The target is an HTH arsR-type domain-containing protein from Candidatus Woesearchaeota, shown here as what may be a single domain: MQMSAKQTPKQTLASARHSPRMLAAFYKALGDEQRLAILRQLAQQGEQCICDIAHSLGRDQSVAYRHIRMLEAAGLVLTRKDGPYLLCRIAPGAKKHLEEPPCLKASRRR

The starting design is a minibinder of 66 residues: PSLFEKAMMRFARGNPEKAAKRHGMSEEDVVKLMYRYFFGEDEEEKEKAKRALSRVMADYLKEANQ

Here is the predicted structure of the unmutated complex.
Amino acid sequence: MQMSAKQTPKQTLASARHSPRMLAAFYKALGDEQRLAILRQLAQQGEQCICDIAHSLGRDQSVAYRHIRMLEAAGLVLTRKDGPYLLCRIAPGAKKHLEEPPCLKASRRR
Amino acid sequence: PSLFEKAMMRFARGNPEKAAKRHGMSEEDVVKLMYRYFFGEDEEEKEKAKRALSRVMADYLKEANQ
């Protein structure tokens, strides 16, 4: 039942209508320079361990972890444990937004 | 940190709903554009998203440039 082109973008962040709380978490996650850098790194390089993320930021892992938690709360990042490692990746729902173009200049060509 | 990303941070911290509405966009459209900017598959796609976002964030781009 995956892969419906009609409602995919909304179900990832909060089925259908985003609550004010979910939208606030999304914008809060994007309001920090280091969190933006994390998103770019994960988008470009794929799944990374938190150690590599911390290294790229020049911060210790506890700081990187805090950023990851905020990104995870916003639905942008998922984590999984692999033994001693915490692996981070772009959430699958985030990729679905790329499959549906925004309604910009092409708003209903007639 | 680029000027555009500084503006994005300020936009996100401000009132995104009001800014999007002023430019005829839903918050959903803004979310889609931000995903395309960060996670787009090629530079052309990301640049198109950046241009669209720049219109919504015009005032913040001026503030970030100062």

The site is largely helical. It includes the target's hydrophobic Leu23, Phe26, Tyr27 and Leu30, a stretch running through Gly31, Asp32 and Glu33 to Leu36 and Arg40, and a mostly nonpolar patch around Ala43, Leu76, Ile90, Ala94 and Leu98. The binder meets it mainly with helices 1 and 3. All structures and binding effects described here are computed, not measured. Each variant is made from the working design, the best so far, and compared with it.

E28Q removes the charge from the binder's Glu28, a helix 3 residue that only grazes the target's Arg17. No change in binding is predicted. The glutamine brushes the target's His18 instead, which suggests that this position is too peripheral for its charge to matter.

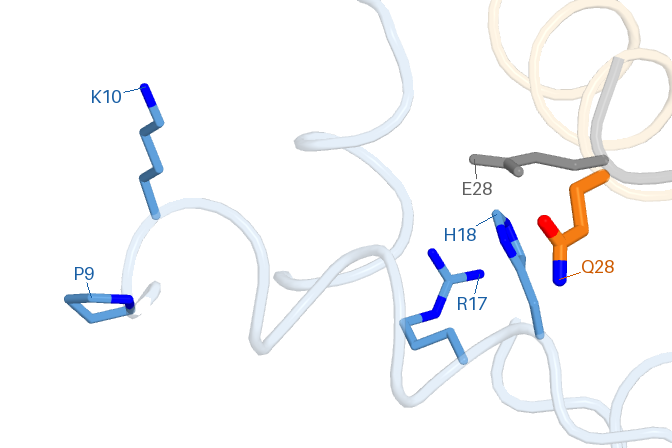
E28Q near the target's Arg17 and His18, with the old side chain in gray, the new one in orange and target residues in blue. Each close-up shows one of several predicted models, with close polar atoms joined by dashes; the description keeps to bonds found in a majority of the models.

R13E reverses the charge of Arg13 in helix 1, which rests on the target's Gly31 and hydrogen-bonds to its backbone. The variant's predicted affinity sinks below that of the working design. No reliable pose emerges, so the reason is uncertain, but glutamate cannot donate a hydrogen bond to a backbone carbonyl and may be repelled by the target's Asp32.

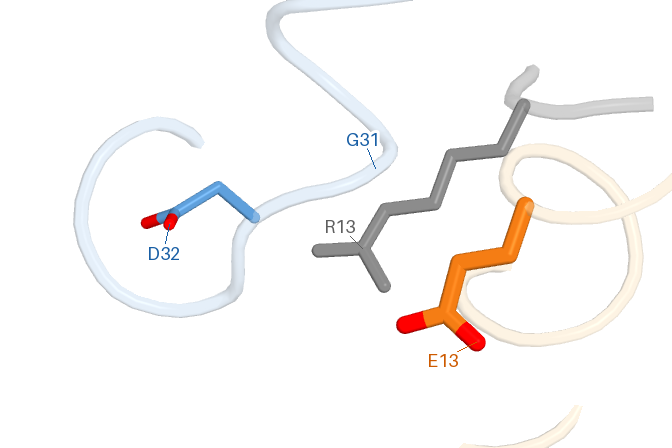
R13E beside the target's Gly31 and Asp32.

M9V shortens Met9, which lies in helix 1 against the target's Gly31, Asp32, Glu33 and Leu36. The computed result is a large improvement, and M9V enters the working design. Valine keeps the same partners, while the binder's Phe38 loses touch with the target's Arg40. The contacts do not explain the gain, though a compact side chain may fit this close approach more easily than a long, flexible one.

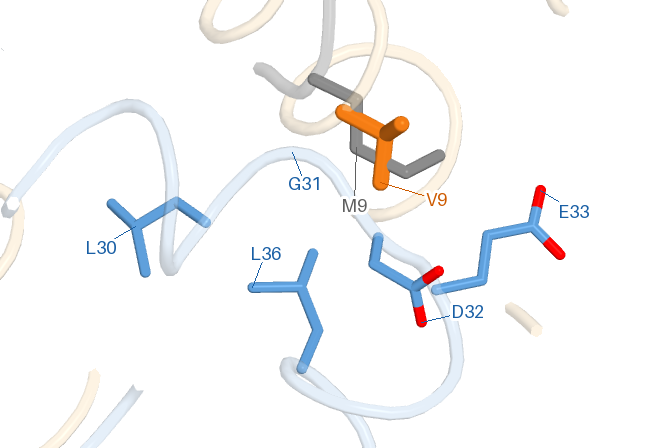
M9V with the target's Gly31, Asp32, Glu33 and Leu36.

V31R puts a long, positive side chain in place of Val31, which touches the target's Phe26 from helix 3. This is predicted to improve binding, and the change is kept. Arginine reaches the target's Leu23 as well as Phe26, its backbone hydrogen-bonds to the target's Tyr27, and the binder's Met34 now meets that tyrosine too. The long hydrocarbon stem of arginine probably covers the hydrophobic surface better than valine does.

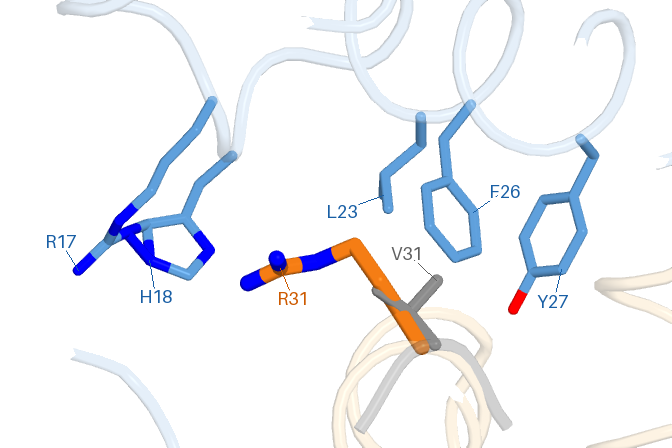
V31R among the target's His18, Leu23, Phe26 and Tyr27.

F38Y adds a hydroxyl to Phe38, a helix 3 residue seated on the target's Leu36 and Leu39. In the prediction, this binder falls far short of the working design. The tyrosine touches Leu36 and Arg40, leaving Leu39 to the binder's Phe39, and the binder's Arg31 loses the target's Leu23. The leucine surface probably has neither room nor a partner for a hydroxyl, so the ring shifts and disturbs the fit elsewhere.

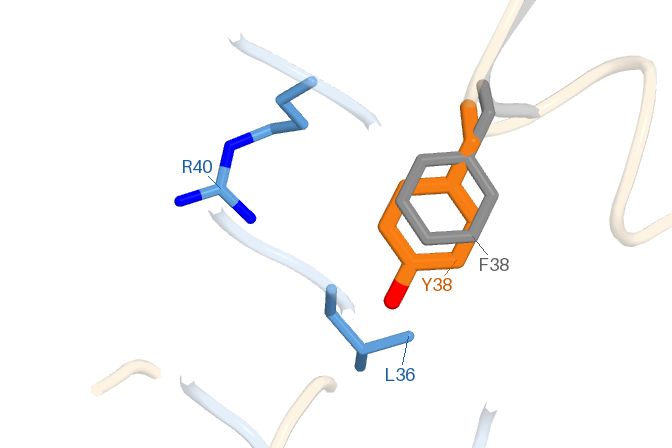
F38Y by the target's Leu36 and Arg40, with the old binder laid onto the new pose.

R36E reverses the charge of Arg36 in helix 3, which in the working design only skims the target's Leu98, Glu100 and Pro101. The expected effect on binding is negligible. Glutamate makes no lasting contact, while the binder's Glu28 settles against the target's Arg17. The arginine evidently had little to lose.

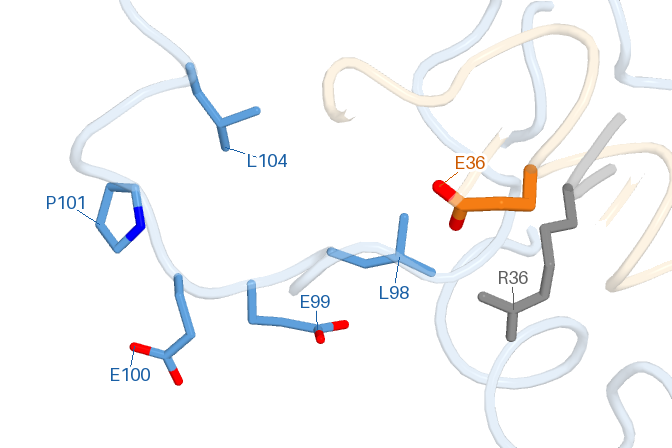
R36E near the target's Leu98, Glu100 and Pro101.

R31L replaces Arg31, with its packing on the target's Leu23 and Phe26 and its backbone bond to Tyr27. Modelled affinity stays about level, and arginine remains. Leucine reproduces all these contacts, which suggests that nonpolar reach matters here more than positive charge.

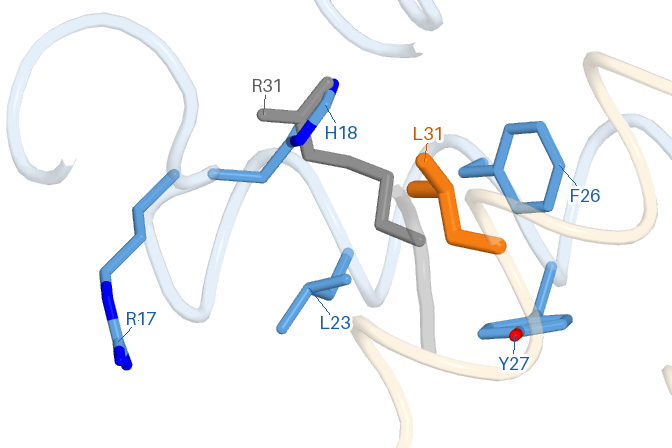
R31L against the target's Leu23, Phe26 and Tyr27.

R36W places a large aromatic ring where Arg36 skims the target's Leu98, Glu100 and Pro101. The prediction shows no real difference from the working design. Tryptophan lies against those residues and Pro102 and hydrogen-bonds to the backbone of His97 and Glu100, while the binder's Met34 loses the target's Tyr27. Since arginine, glutamate and tryptophan fare alike, contacts at this edge seem to be worth little.

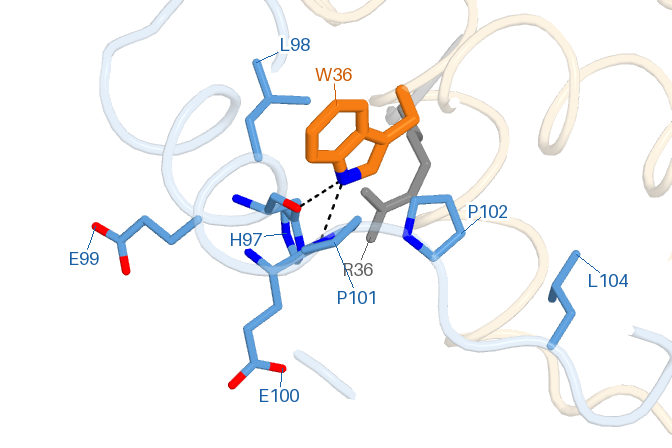
W36 of the R36W variant with the target's His97, Leu98, Glu100, Pro101 and Pro102.

V9S puts a small polar residue in place of Val9, which touches the target's Gly31, Asp32, Glu33 and Leu36. This does essentially nothing to predicted binding, and valine stays. Serine retains only Gly31 and Asp32, but other binder residues may compensate: Lys6 meets the target's Glu33, Phe39 meets Leu39, and Arg36 bonds to the backbone of Leu98.

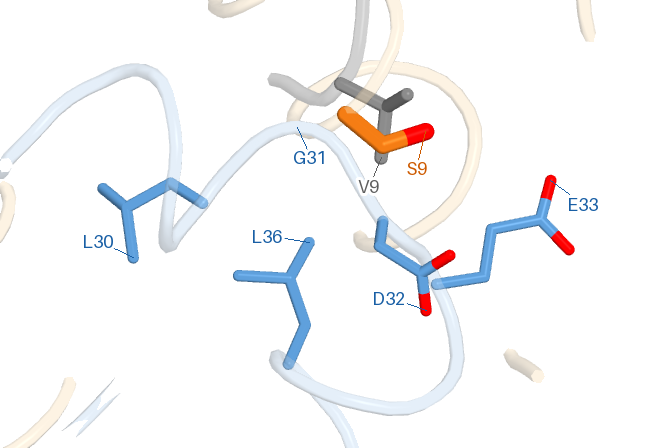
V9S beside the target's Gly31, Asp32, Glu33 and Leu36.

R31D sets a short acid where Arg31 covers the target's Leu23 and Phe26 and bonds through its backbone to Tyr27. The resulting binder is predicted to perform far worse, and it has no dependable pose. Aspartate lacks the nonpolar reach shared by arginine and leucine, and holding its charge against a hydrophobic surface would probably be costly.

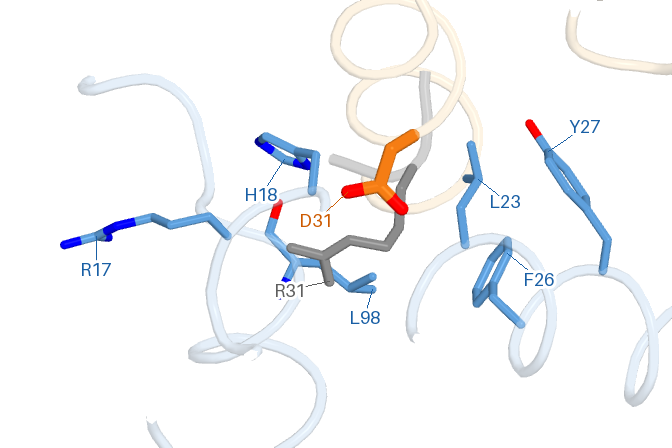
R31D near the target's Leu23, Phe26 and Tyr27.

V9A trims Val9, the neighbor of the target's Gly31, Asp32, Glu33 and Leu36, to a methyl group. Predicted binding decreases. Like serine, alanine keeps only Gly31 and Asp32, and the Lys6 and Phe39 contacts appear again. This time, however, the binder's Glu5 loses the target's Leu36, and Arg36 gains no bond. Alanine may be slightly too small, or serine's hydroxyl may suit the polar surroundings, but the contacts do not settle the matter.

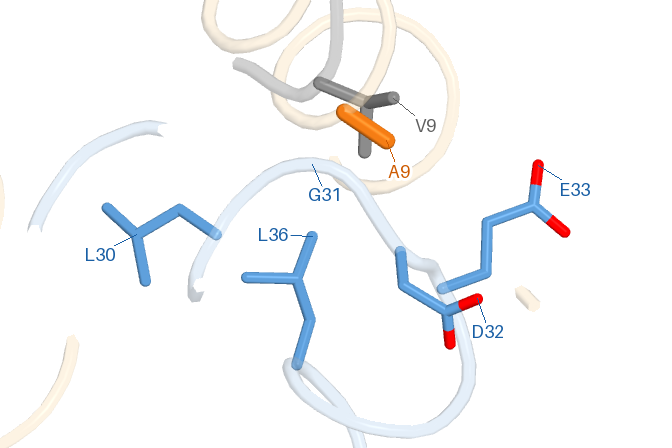
V9A with the target's Gly31, Asp32, Glu33 and Leu36.

F39I exchanges the ring of Phe39 in helix 3, which spans the target's Ala43, Leu76, Ile90 and Ala94, for a branched chain. Affinity is expected to drop below that of the working design. Isoleucine keeps Ile90 and Ala94 and picks up Lys95 and Leu98, but gives up Ala43 and Leu76, and the binder's Met34 loses the target's Tyr27. The broad ring probably fills this patch better.

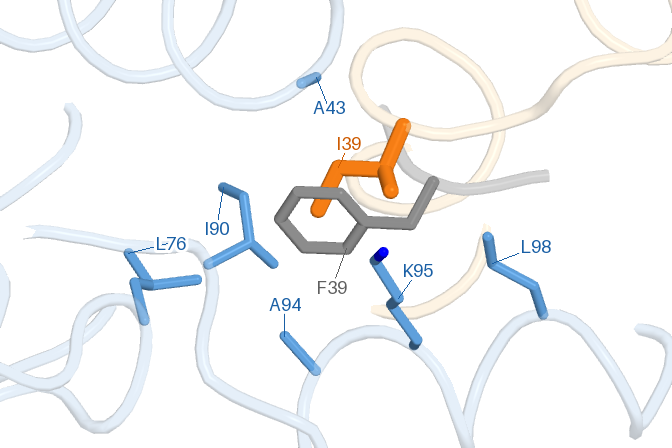
F39I among the target's Ala43, Leu76, Ile90, Ala94, Lys95 and Leu98.

E27D shortens Glu27 in helix 3, which leans on the target's Leu23 and Tyr27 and bonds to the latter through its backbone. The computed outcome is about even with the working design. Aspartate still touches Leu23 and hydrogen-bonds to Tyr27, although the binder's Ala12 and Met34 both lose that tyrosine. The length of the acid appears to matter little.

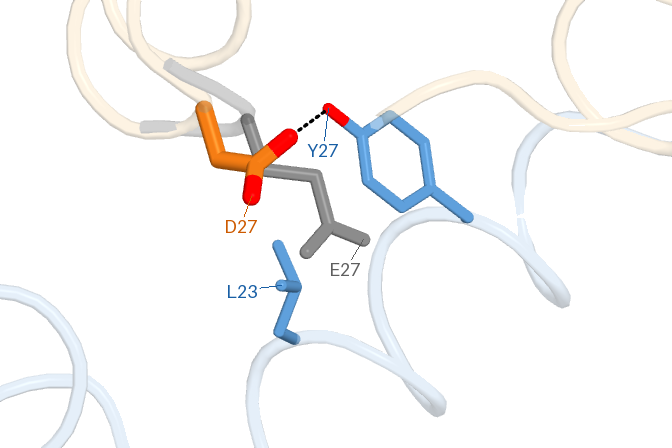
E27D beside the target's Leu23 and Tyr27.

K6I makes a hydrophobic residue of Lys6, which is in only faint contact with the target's Glu33 from helix 1. Predicted binding is essentially unaffected. Isoleucine is just as distant, and the binder's Glu28 gains the target's Arg17. Any attraction between the lysine and Glu33 seems dispensable.

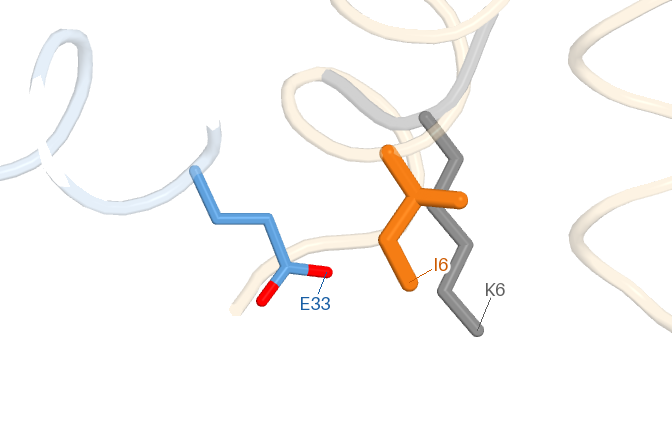
K6I near the target's Glu33.

E27A removes the acid from Glu27, with its packing on the target's Leu23 and Tyr27 and its backbone bond to Tyr27. This binder is predicted to outperform the working design, and the change is carried forward. Alanine gives up the packing in this model but retains the backbone bond. Glutamate and aspartate may both pay for holding a charge beside nonpolar residues, a cost that alanine avoids while also favoring the helix.

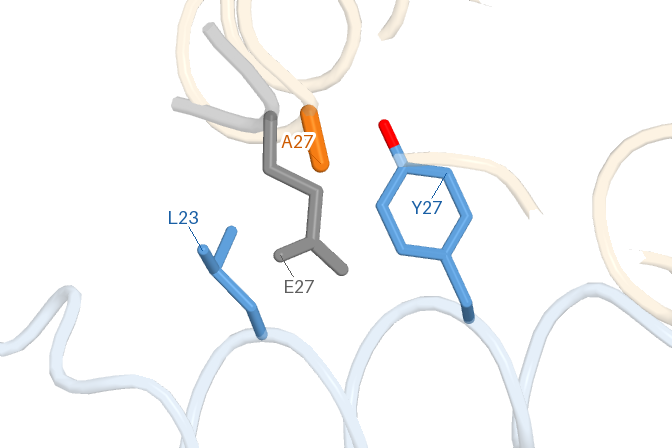
E27A with the target's Leu23 and Tyr27.

K6R offers a longer positive side chain where Lys6 grazes the target's Glu33. No appreciable change in binding is computed. Arginine also makes only glancing contact, and the binder's Phe39 loses the target's Ala43. As with isoleucine, the position seems too far out to contribute.

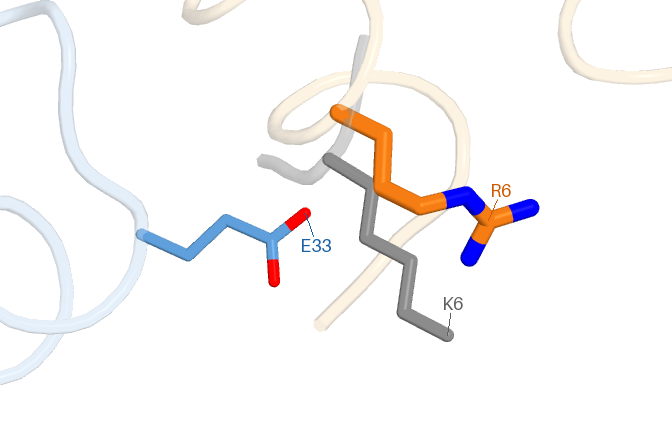
K6R near the target's Glu33.

Y35L replaces Tyr35 in helix 3, whose ring touches the target's Phe26, Leu76 and Ala94. Modelled affinity rises above that of the working design, and the change is adopted. Leucine touches only Phe26, while the binder's Arg36 gains the target's Leu98 and Phe39 loses Leu76. The contacts alone do not account for this, but a smaller side chain without a hydroxyl may sit more comfortably in these nonpolar surroundings.

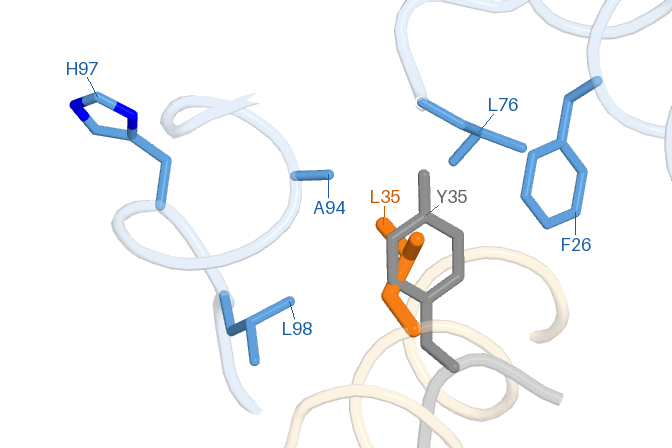
Y35L with the target's Phe26, Leu76, Ala94 and Leu98.

The best design overall is M9V+E27A+V31R+Y35L, which has a confidently modelled interface and is predicted to bind far better than the starting design: PSLFEKAMVRFARGNPEKAAKRHGMSAEDVRKLMLRYFFGEDEEEKEKAKRALSRVMADYLKEANQ

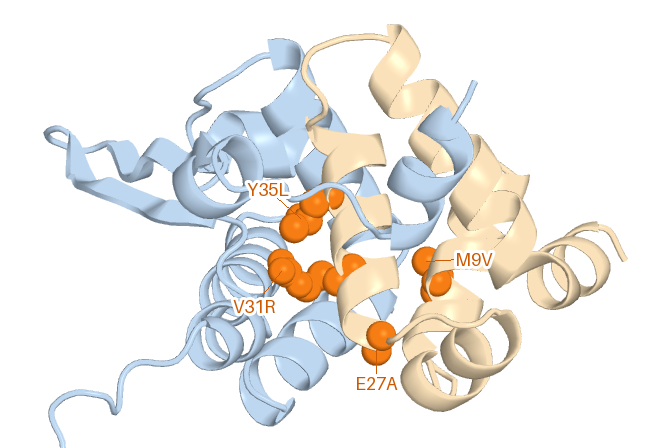
The whole final complex, with the target in pale blue, the binder in pale orange and side chains that differ from the start as orange spheres.

Against this target, the predictions favor a mostly nonpolar face on binder helix 3. Position 31 needs reach across the target's Leu23 and Phe26, from either arginine or leucine, with Met34 and Leu35 also resting on Phe26. Alanine is preferred to an acid at position 27, near the target's Leu23 and Tyr27. Phenylalanine suits both position 38, on the target's Leu36 and Leu39, and position 39, by Ala43, Ile90 and Ala94. In helix 1, position 9 favors a compact residue, valine or serine, over methionine or alanine, and Arg13 supplies a hydrogen bond to the backbone of the target's Gly31.

The predictions argue against acids at binder positions 13, 27 and 31, tyrosine at 35 and 38, and isoleucine at 39. Positions 6, 28 and 36 tolerate every change tried, and even the added contacts of tryptophan at 36 bring no predicted gain.